Biochemist: Which surface of the target does this antibody Fv cover?

Structural biologist: Mostly the N-terminal helices and the short loop between them, plus a patch on a later helix. The target is an XRE family transcriptional regulator from Comamonadaceae, possibly just one domain of it. The structures here are computed, so every binding effect is a prediction too, not a measurement.

Biochemist: The target sequence is: MDNLKTRILGMKTEERDQLASSAGTTRGLLNQIAFGGKQIELGLADCFVALLPGLTLDGIPLTERARRQAKVRASAKRRRPAVAEAEQGV

The starting Fv is: VH: QVQLVESGPGLVQPSQSLSITCTVSGFSLTVYAVHWVRQSPGKGLEWLGVIYAFGDTDYNAAFISRLSITKDNSKSQVFFKMNSLQPNDTAVYYCDRMIFGSDDPDYWGQGTLVTVSA VL: DVLMTQSPLSLPVSLGDQASISCRSSQTLLDPYGGNLLEWYLQKPGQSPKLLIYKGSNREYGVPDRFSGSGSGTDFTLKISRVEAEDLGVYYCFQHVNDKYTFGGGTKLEIK

Folding the sequences together gives this model.
Amino acid sequence: MDNLKTRILGMKTEERDQLASSAGTTRGLLNQIAFGGKQIELGLADCFVALLPGLTLDGIPLTERARRQAKVRASAKRRRPAVAEAEQGV
Amino acid sequence: QVQLVESGPGLVQPSQSLSITCTVSGFSLTVYAVHWVRQSPGKGLEWLGVIYAFGDTDYNAAFISRLSITKDNSKSQVFFKMNSLQPNDTAVYYCDRMIFGSDDPDYWGQGTLVTVSA
Amino acid sequence: DVLMTQSPLSLPVSLGDQASISCRSSQTLLDPYGGNLLEWYLQKPGQSPKLLIYKGSNREYGVPDRFSGSGSGTDFTLKISRVEAEDLGVYYCFQHVNDKYTFGGGTKLEIK
């Protein structure tokens, strides 16, 4: 399965260090994800999606809070806000 | 399906180099590491080296002076080269995708026998 | 480097016997985040090795429950509660702590 855990497991320590630095986190957190089943928040998840080609949020172990936030974000995107139209009408 | 297939020369003369190609399918070399392991009658399984998703390598210290692992991600191929072979290098050589007890299974090639003539 | 020592080298059994195989490492295999980074493999004659146990005690998918792994840190044991003919072959422990990779020397499970 191509997911964040699998991607980290395919990396050497130095590659994990580079990923951690680029995402603004630590190698320790990456090891917690790969070996310890660590779930992460939406902000960090978005960083990994941006840094790892082909990775999506579905492949990231999200916290319950992050899963709810992602669901709300997806729903809001489908319902484009009427606020933008009201501002233009003024 | 995930598959790894080793292709090697079969017979090697002493002091010559060994080249084996591992062709993979069903997964990306940009995601998974590929390990090399050999099996000989005298020593059982020996881990030789690994090439990681981003191209870094690690080698068994006993082989580091004569072993090189490289890959071509676009061709789905991993290349194993070992120099200065001797008769005790006679073994079955495997490439494998080890996940180390995650939800995915480990996959091993069928192995290729390399005989170094005496 | 991490040294891995298996015992016994050869383990003759009768079918239906319990079998016990030991693996000892020169360094702890316990990771603060991931548990024990130790696997057990079985290689049957003419086949590639197959994963049986991961993280010291977890059975791989499809592995019968007569196989059990135990131990932590430096001392690990694989047990087979009732040996069947399909269990014969060579068992290897394997460690992967800190990007280091080492097989044990192997234990041949064979008929008395």

How do they fit together?

Structural biologist: H: and L: mark the heavy and light chains, target residues have no prefix, and numbering is sequential along each chain. CDR-H1 lies against M1, D2, T6 and R7, while CDR-H2 follows the stretch from G10 to E15. CDR-H3 reaches M1 and L9. The light chain meets T13 and the patch of N31, Q32 and F35.

Biochemist: We compare each round with the working design, the best so far. What does H:A33->E do?

Structural biologist: It is computed to be very unfavorable. The alanine, in CDR-H1, only grazes G10. Glutamate adds length and charge, but the variant has no reliable placement on the target, so contacts cannot tell us why it fares badly here. We keep the starting design.

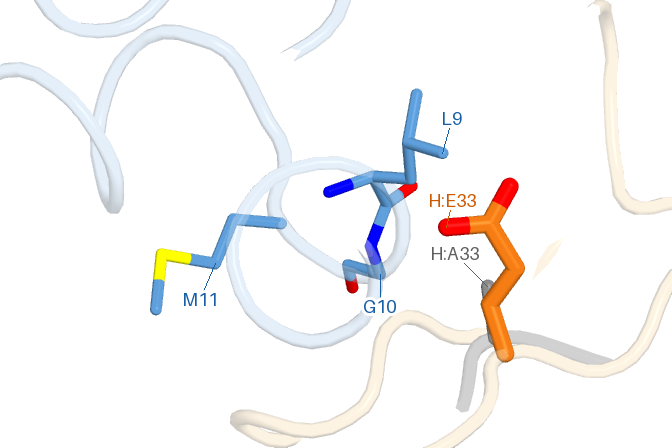
H:A33->E is overlaid on the earlier pose near L9, G10 and M11, with the old side chain gray, the new one orange and target residues blue. The close-ups each come from a single predicted structure, whose polar contacts are dashed; the text counts only contacts that most of the models share.

Biochemist: What about H:Y32->L, L:Y33->S and L:G34->Y together?

Structural biologist: That variant is far less likely to bind, by the model, and is dropped. H:Y32 hydrogen-bonds to the M1 backbone and rests on T6. In CDR-L1, L:Y33 lies against N31 and Q32, and L:G34 brushes F35 and G36. Removing two contacting rings could hurt, as could adding one in place of glycine, but there is no dependable pose to inspect.

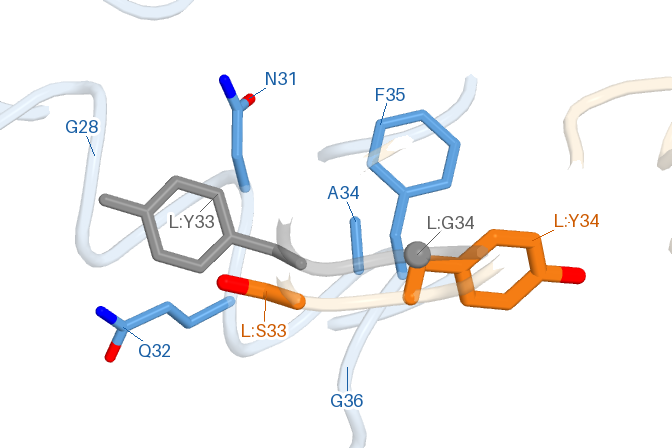
L:Y33->S and L:G34->Y are overlaid on the earlier pose beside N31, Q32, F35 and G36.

Biochemist: And L:G35->I?

Structural biologist: It is expected to give a much weaker binder, so glycine stays. This CDR-L1 residue has no consistent target contact, yet with isoleucine the whole complex becomes uncertain. Perhaps the loop needs glycine's small size or backbone freedom, though the contacts offer no explanation.

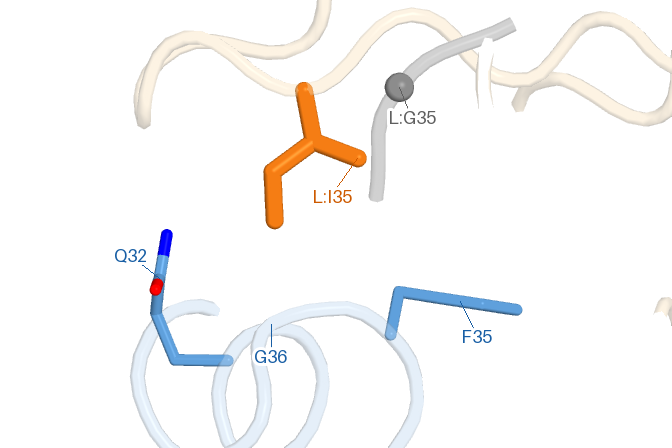
L:G35->I is shown with Q32, F35 and G36.

Biochemist: How does the round with H:Y52->D, H:D104->N and L:D31->G fare?

Structural biologist: The set is computed to be strongly unfavorable, and we leave it behind. H:Y52 in CDR-H2 leans on M11 and K12, H:D104 in CDR-H3 hydrogen-bonds to the M1 backbone, and L:D31 has no regular partner. No convincing complex emerges afterward. Losing the aromatic surface is a plausible cost, but the three effects cannot be separated.

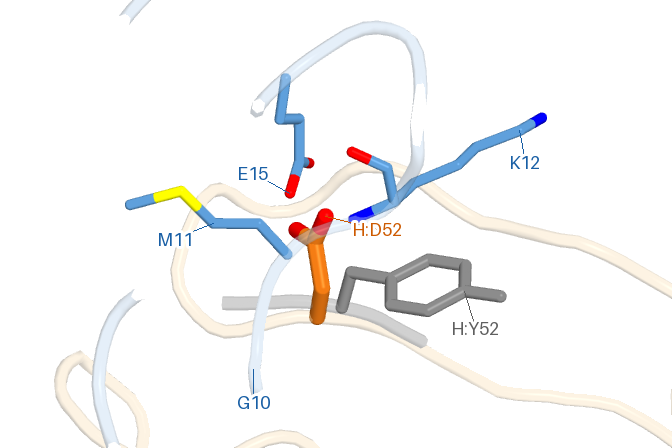
H:Y52->D is superimposed on the earlier pose near G10, M11, K12 and E15.

Biochemist: What happens with H:A33->L?

Structural biologist: By the model, this variant is more likely to bind. Where alanine hardly reaches G10, leucine sits against it. Glycine leaves its backbone exposed, and the longer side chain probably fills space above it. H:L33 enters the working design.

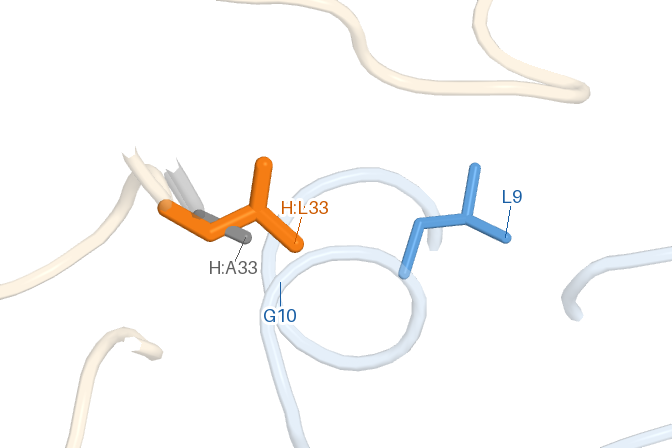
H:A33->L is shown beside L9 and G10.

Biochemist: Then H:L33->Y, H:G55->V and H:D58->L?

Structural biologist: A much weaker binder is expected, so none is kept. Beforehand, H:L33 covers G10, H:G55 skims E15 and H:D58 forms a salt bridge with K12. The variant cannot be placed with confidence. Leucine cannot supply that salt bridge, and the other two mutations may crowd the interface, but none is tested alone.

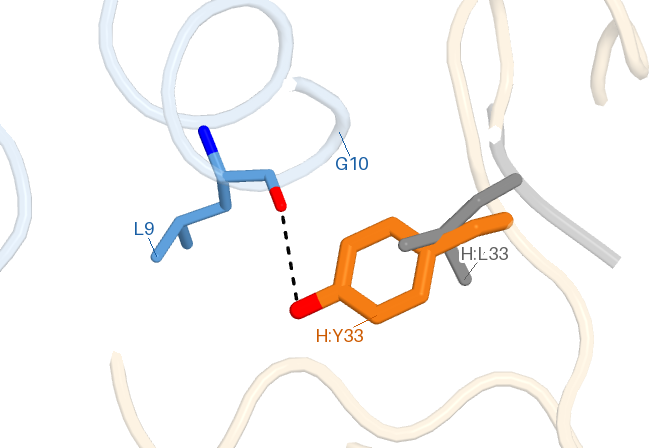
H:L33->Y is shown beside L9 and G10.

Biochemist: What comes of H:V31->A, H:T57->G and H:G101->I?

Structural biologist: Together they are computed to be highly unfavorable, and the working design stands. H:V31 touches D2 and R7, while H:T57 and H:G101 use their backbones to hydrogen-bond with K12 and K5, respectively. The new pose is too uncertain to read. Alanine offers less surface, and adding or removing glycine might reshape the loops that present those backbones.

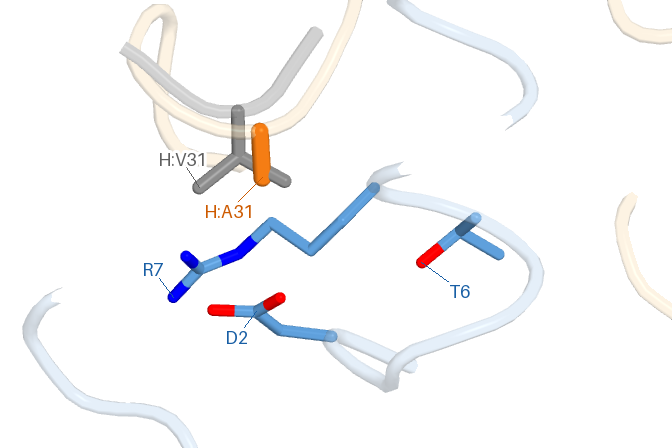
H:V31->A is shown with D2, T6 and R7.

Biochemist: How about L:D99->E?

Structural biologist: That is expected to make a stronger binder. The aspartate in CDR-L3 hydrogen-bonds to both the backbone and side chain of T13. Glutamate keeps those bonds and adds packing against K12 and T13, presumably through its extra methylene, although it remains near the like-charged E14. Elsewhere, the backbones of H:F54 and H:G55 gain hydrogen bonds to E15, H:F54 reaches the target's L52, and L:Y33 leaves Q32. We carry L:E99 forward.

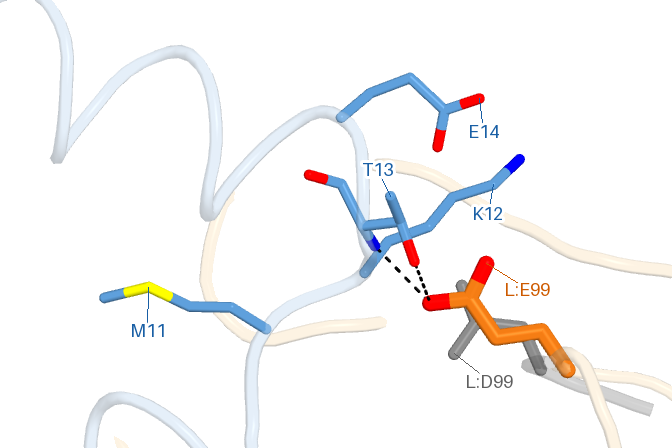
L:D99->E is shown with M11, K12, T13 and E14.

Biochemist: What does L:Y33->F do?

Structural biologist: It leaves the design less likely to bind, by the model. Tyrosine now rests on N31 and F35, and phenylalanine keeps both and adds Q32, so the contacts don't account for the decline. The hydroxyl may suit this partly polar patch. Tyrosine stays.

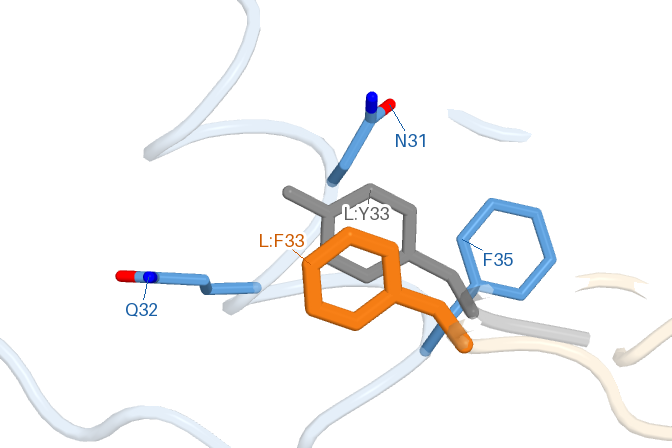
L:Y33->F is shown with N31, Q32 and F35.

Biochemist: And L:Y33->D?

Structural biologist: This mutation is computed to be very unfavorable. Aspartate makes only glancing contact with N31 and F35, and the binder shifts. H:F54 and H:G55 lose their bonds to E15, and H:F54 parts from the target's L52. I infer that a broad ring here helps position the whole Fv. Again we keep tyrosine.

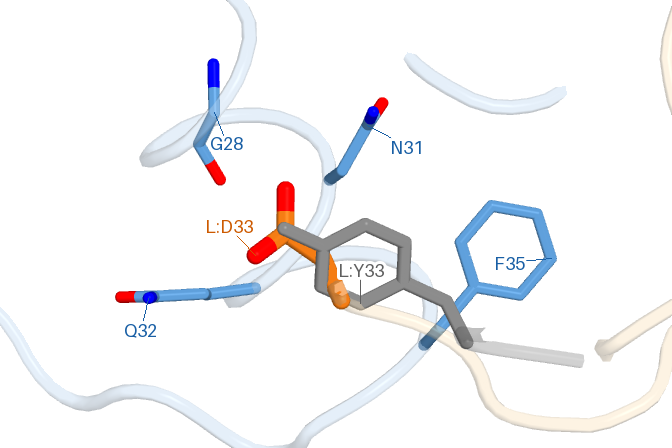
L:Y33->D is shown with G28, N31, Q32 and F35.

Biochemist: What about H:Y32->L, H:F54->V and H:F100->N?

Structural biologist: By the model, binding is far less likely, and the set is discarded. H:Y32 engages M1 and T6, H:F54 spreads over M11, E15 and L52, and H:F100 lightly touches L9. With all three rings replaced, no trustworthy pose remains. Reduced packing is a reasonable guess, without singling out one position.

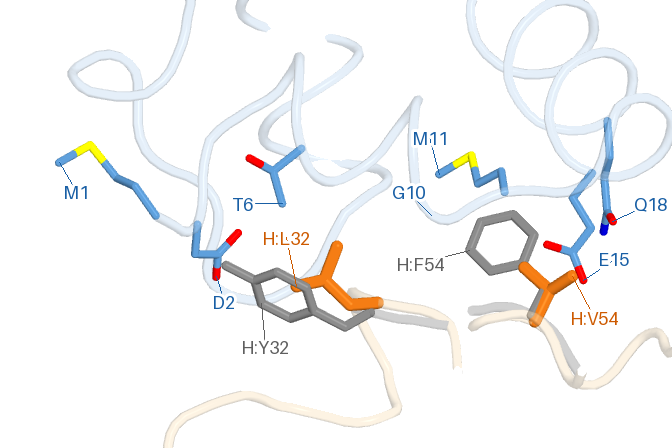
H:F54->V and H:Y32->L are overlaid on the earlier pose near M1, T6, M11 and E15.

Biochemist: How do H:A53->V, H:D56->S and H:S102->G turn out?

Structural biologist: The combination is computed to be favorable. H:V53 preserves alanine's backbone-to-backbone hydrogen bond with G10 and adds packing on G10 and M11. H:D56 sits near the like charges of E14 and E15, whereas serine hydrogen-bonds to both, retaining the packing on K12 and E15 and the backbone bond to E15. H:S102 only brushes T6 and L9, and glycine has no lasting contact.

Meanwhile, H:V31 picks up T6 and H:D103 forms a salt bridge with K5, while H:I99 loses L9 and H:G101 loses its bond to K5. A snugger fit and less repulsion could both contribute, though the credit cannot be divided. All three join the working design.

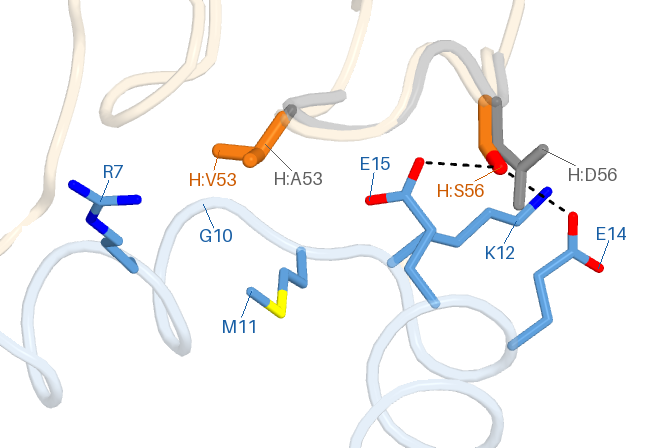
H:D56->S and H:A53->V are shown with G10, M11, K12, E14 and E15.

Biochemist: What is the effect of L:E99->S?

Structural biologist: The result is expected to be a much weaker binder. Serine loses glutamate's packing on K12 and T13 and its bonds to T13, probably because it is too short. L:Y33 regains Q32, but the CDR-H2 contacts with E15 and L52 that arrived with glutamate disappear. That suggests this residue helps seat the heavy chain too. We retain L:E99.

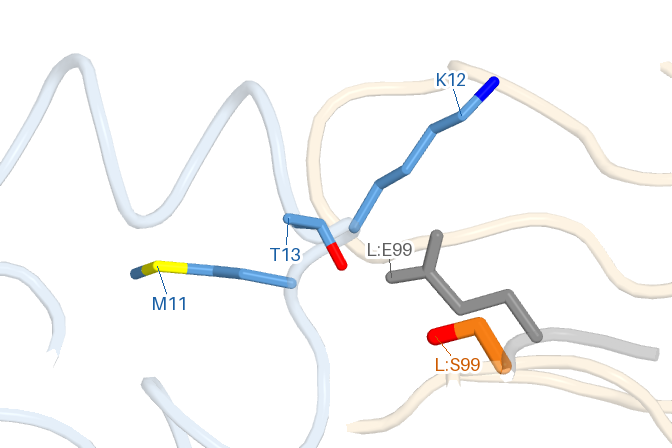
L:E99->S is shown with M11, K12 and T13.

Biochemist: And H:V53->W, H:D104->T and L:E99->W?

Structural biologist: They are computed to be strongly unfavorable as a group and are not adopted. The existing residues hold G10 and M11, the M1 backbone, and K12 and T13, respectively. The variant finds no well-defined placement. Bulky tryptophans may fit poorly, and hydrogen bonds may be lost, but the cause is unresolved.

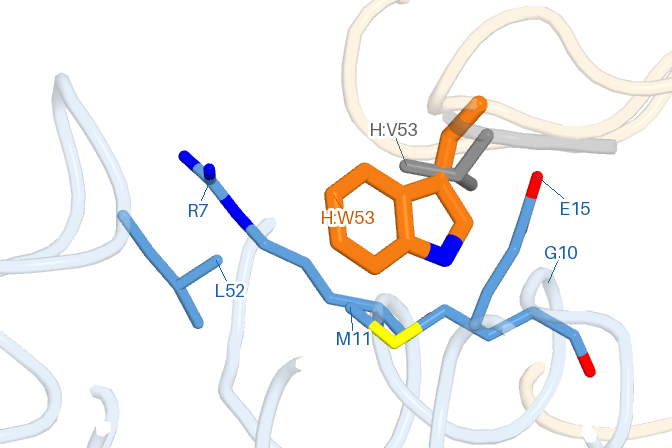
H:V53->W is superimposed on the earlier pose near R7, G10, M11, E15 and L52.

Biochemist: What does H:L33->E do?

Structural biologist: The variant is about as likely to bind as the working design, by the model, so leucine stays. Glutamate lies against G10 just as leucine does. Yet it is computed to be very unfavorable in the starting design. Its effect apparently depends on the surrounding sequence, perhaps because the intervening mutations steady the interface.

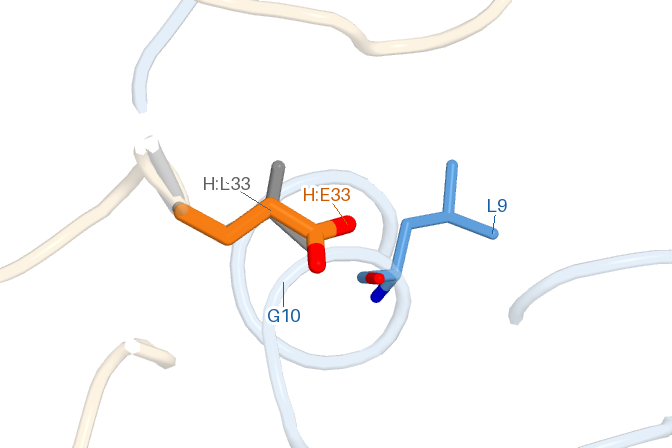
H:L33->E is shown beside L9 and G10.

Biochemist: Which design comes out best overall?

Structural biologist: This one: VH: QVQLVESGPGLVQPSQSLSITCTVSGFSLTVYLVHWVRQSPGKGLEWLGVIYVFGSTDYNAAFISRLSITKDNSKSQVFFKMNSLQPNDTAVYYCDRMIFGGDDPDYWGQGTLVTVSA VL: DVLMTQSPLSLPVSLGDQASISCRSSQTLLDPYGGNLLEWYLQKPGQSPKLLIYKGSNREYGVPDRFSGSGSGTDFTLKISRVEAEDLGVYYCFQHVNEKYTFGGGTKLEIK

It carries H:A33->L, H:A53->V, H:D56->S, H:S102->G and L:D99->E. It is expected to be a much stronger binder than the start, and its interface is predicted with confidence.

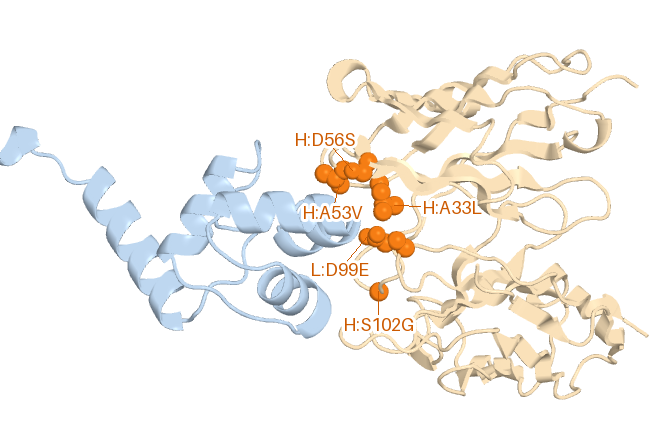
The final complex shows the target in pale blue and the binder in pale orange, with side chains that differ from the start as orange spheres.

Biochemist: So what does this target want from a binder?

Structural biologist: The predictions favor a CDR-H2 fitted closely along G10 to E15. That means aromatic rings at H:Y52 and H:F54, a compact hydrophobe at H:V53, a small neutral hydrogen-bonding group at H:S56, and backbone bonds to G10, K12 and E15. Acidic H:D58 and H:D103 pair with K12 and K5, while H:V31, H:Y32 and H:D104 cover the N-terminal end. Those preferences rest on modeled contacts and grouped mutations.

Single mutations give clearer support for glutamate's reach from L:E99 to T13, for tyrosine at L:Y33 against N31 and F35, and for H:L33 over G10, where glutamate does about as well only in the later design. The predictions argue against shortening L:E99, removing the ring or hydroxyl of L:Y33, or putting isoleucine at L:G35. More tentatively, they disfavor stripping several interface aromatics at once or placing very large side chains near G10 and T13.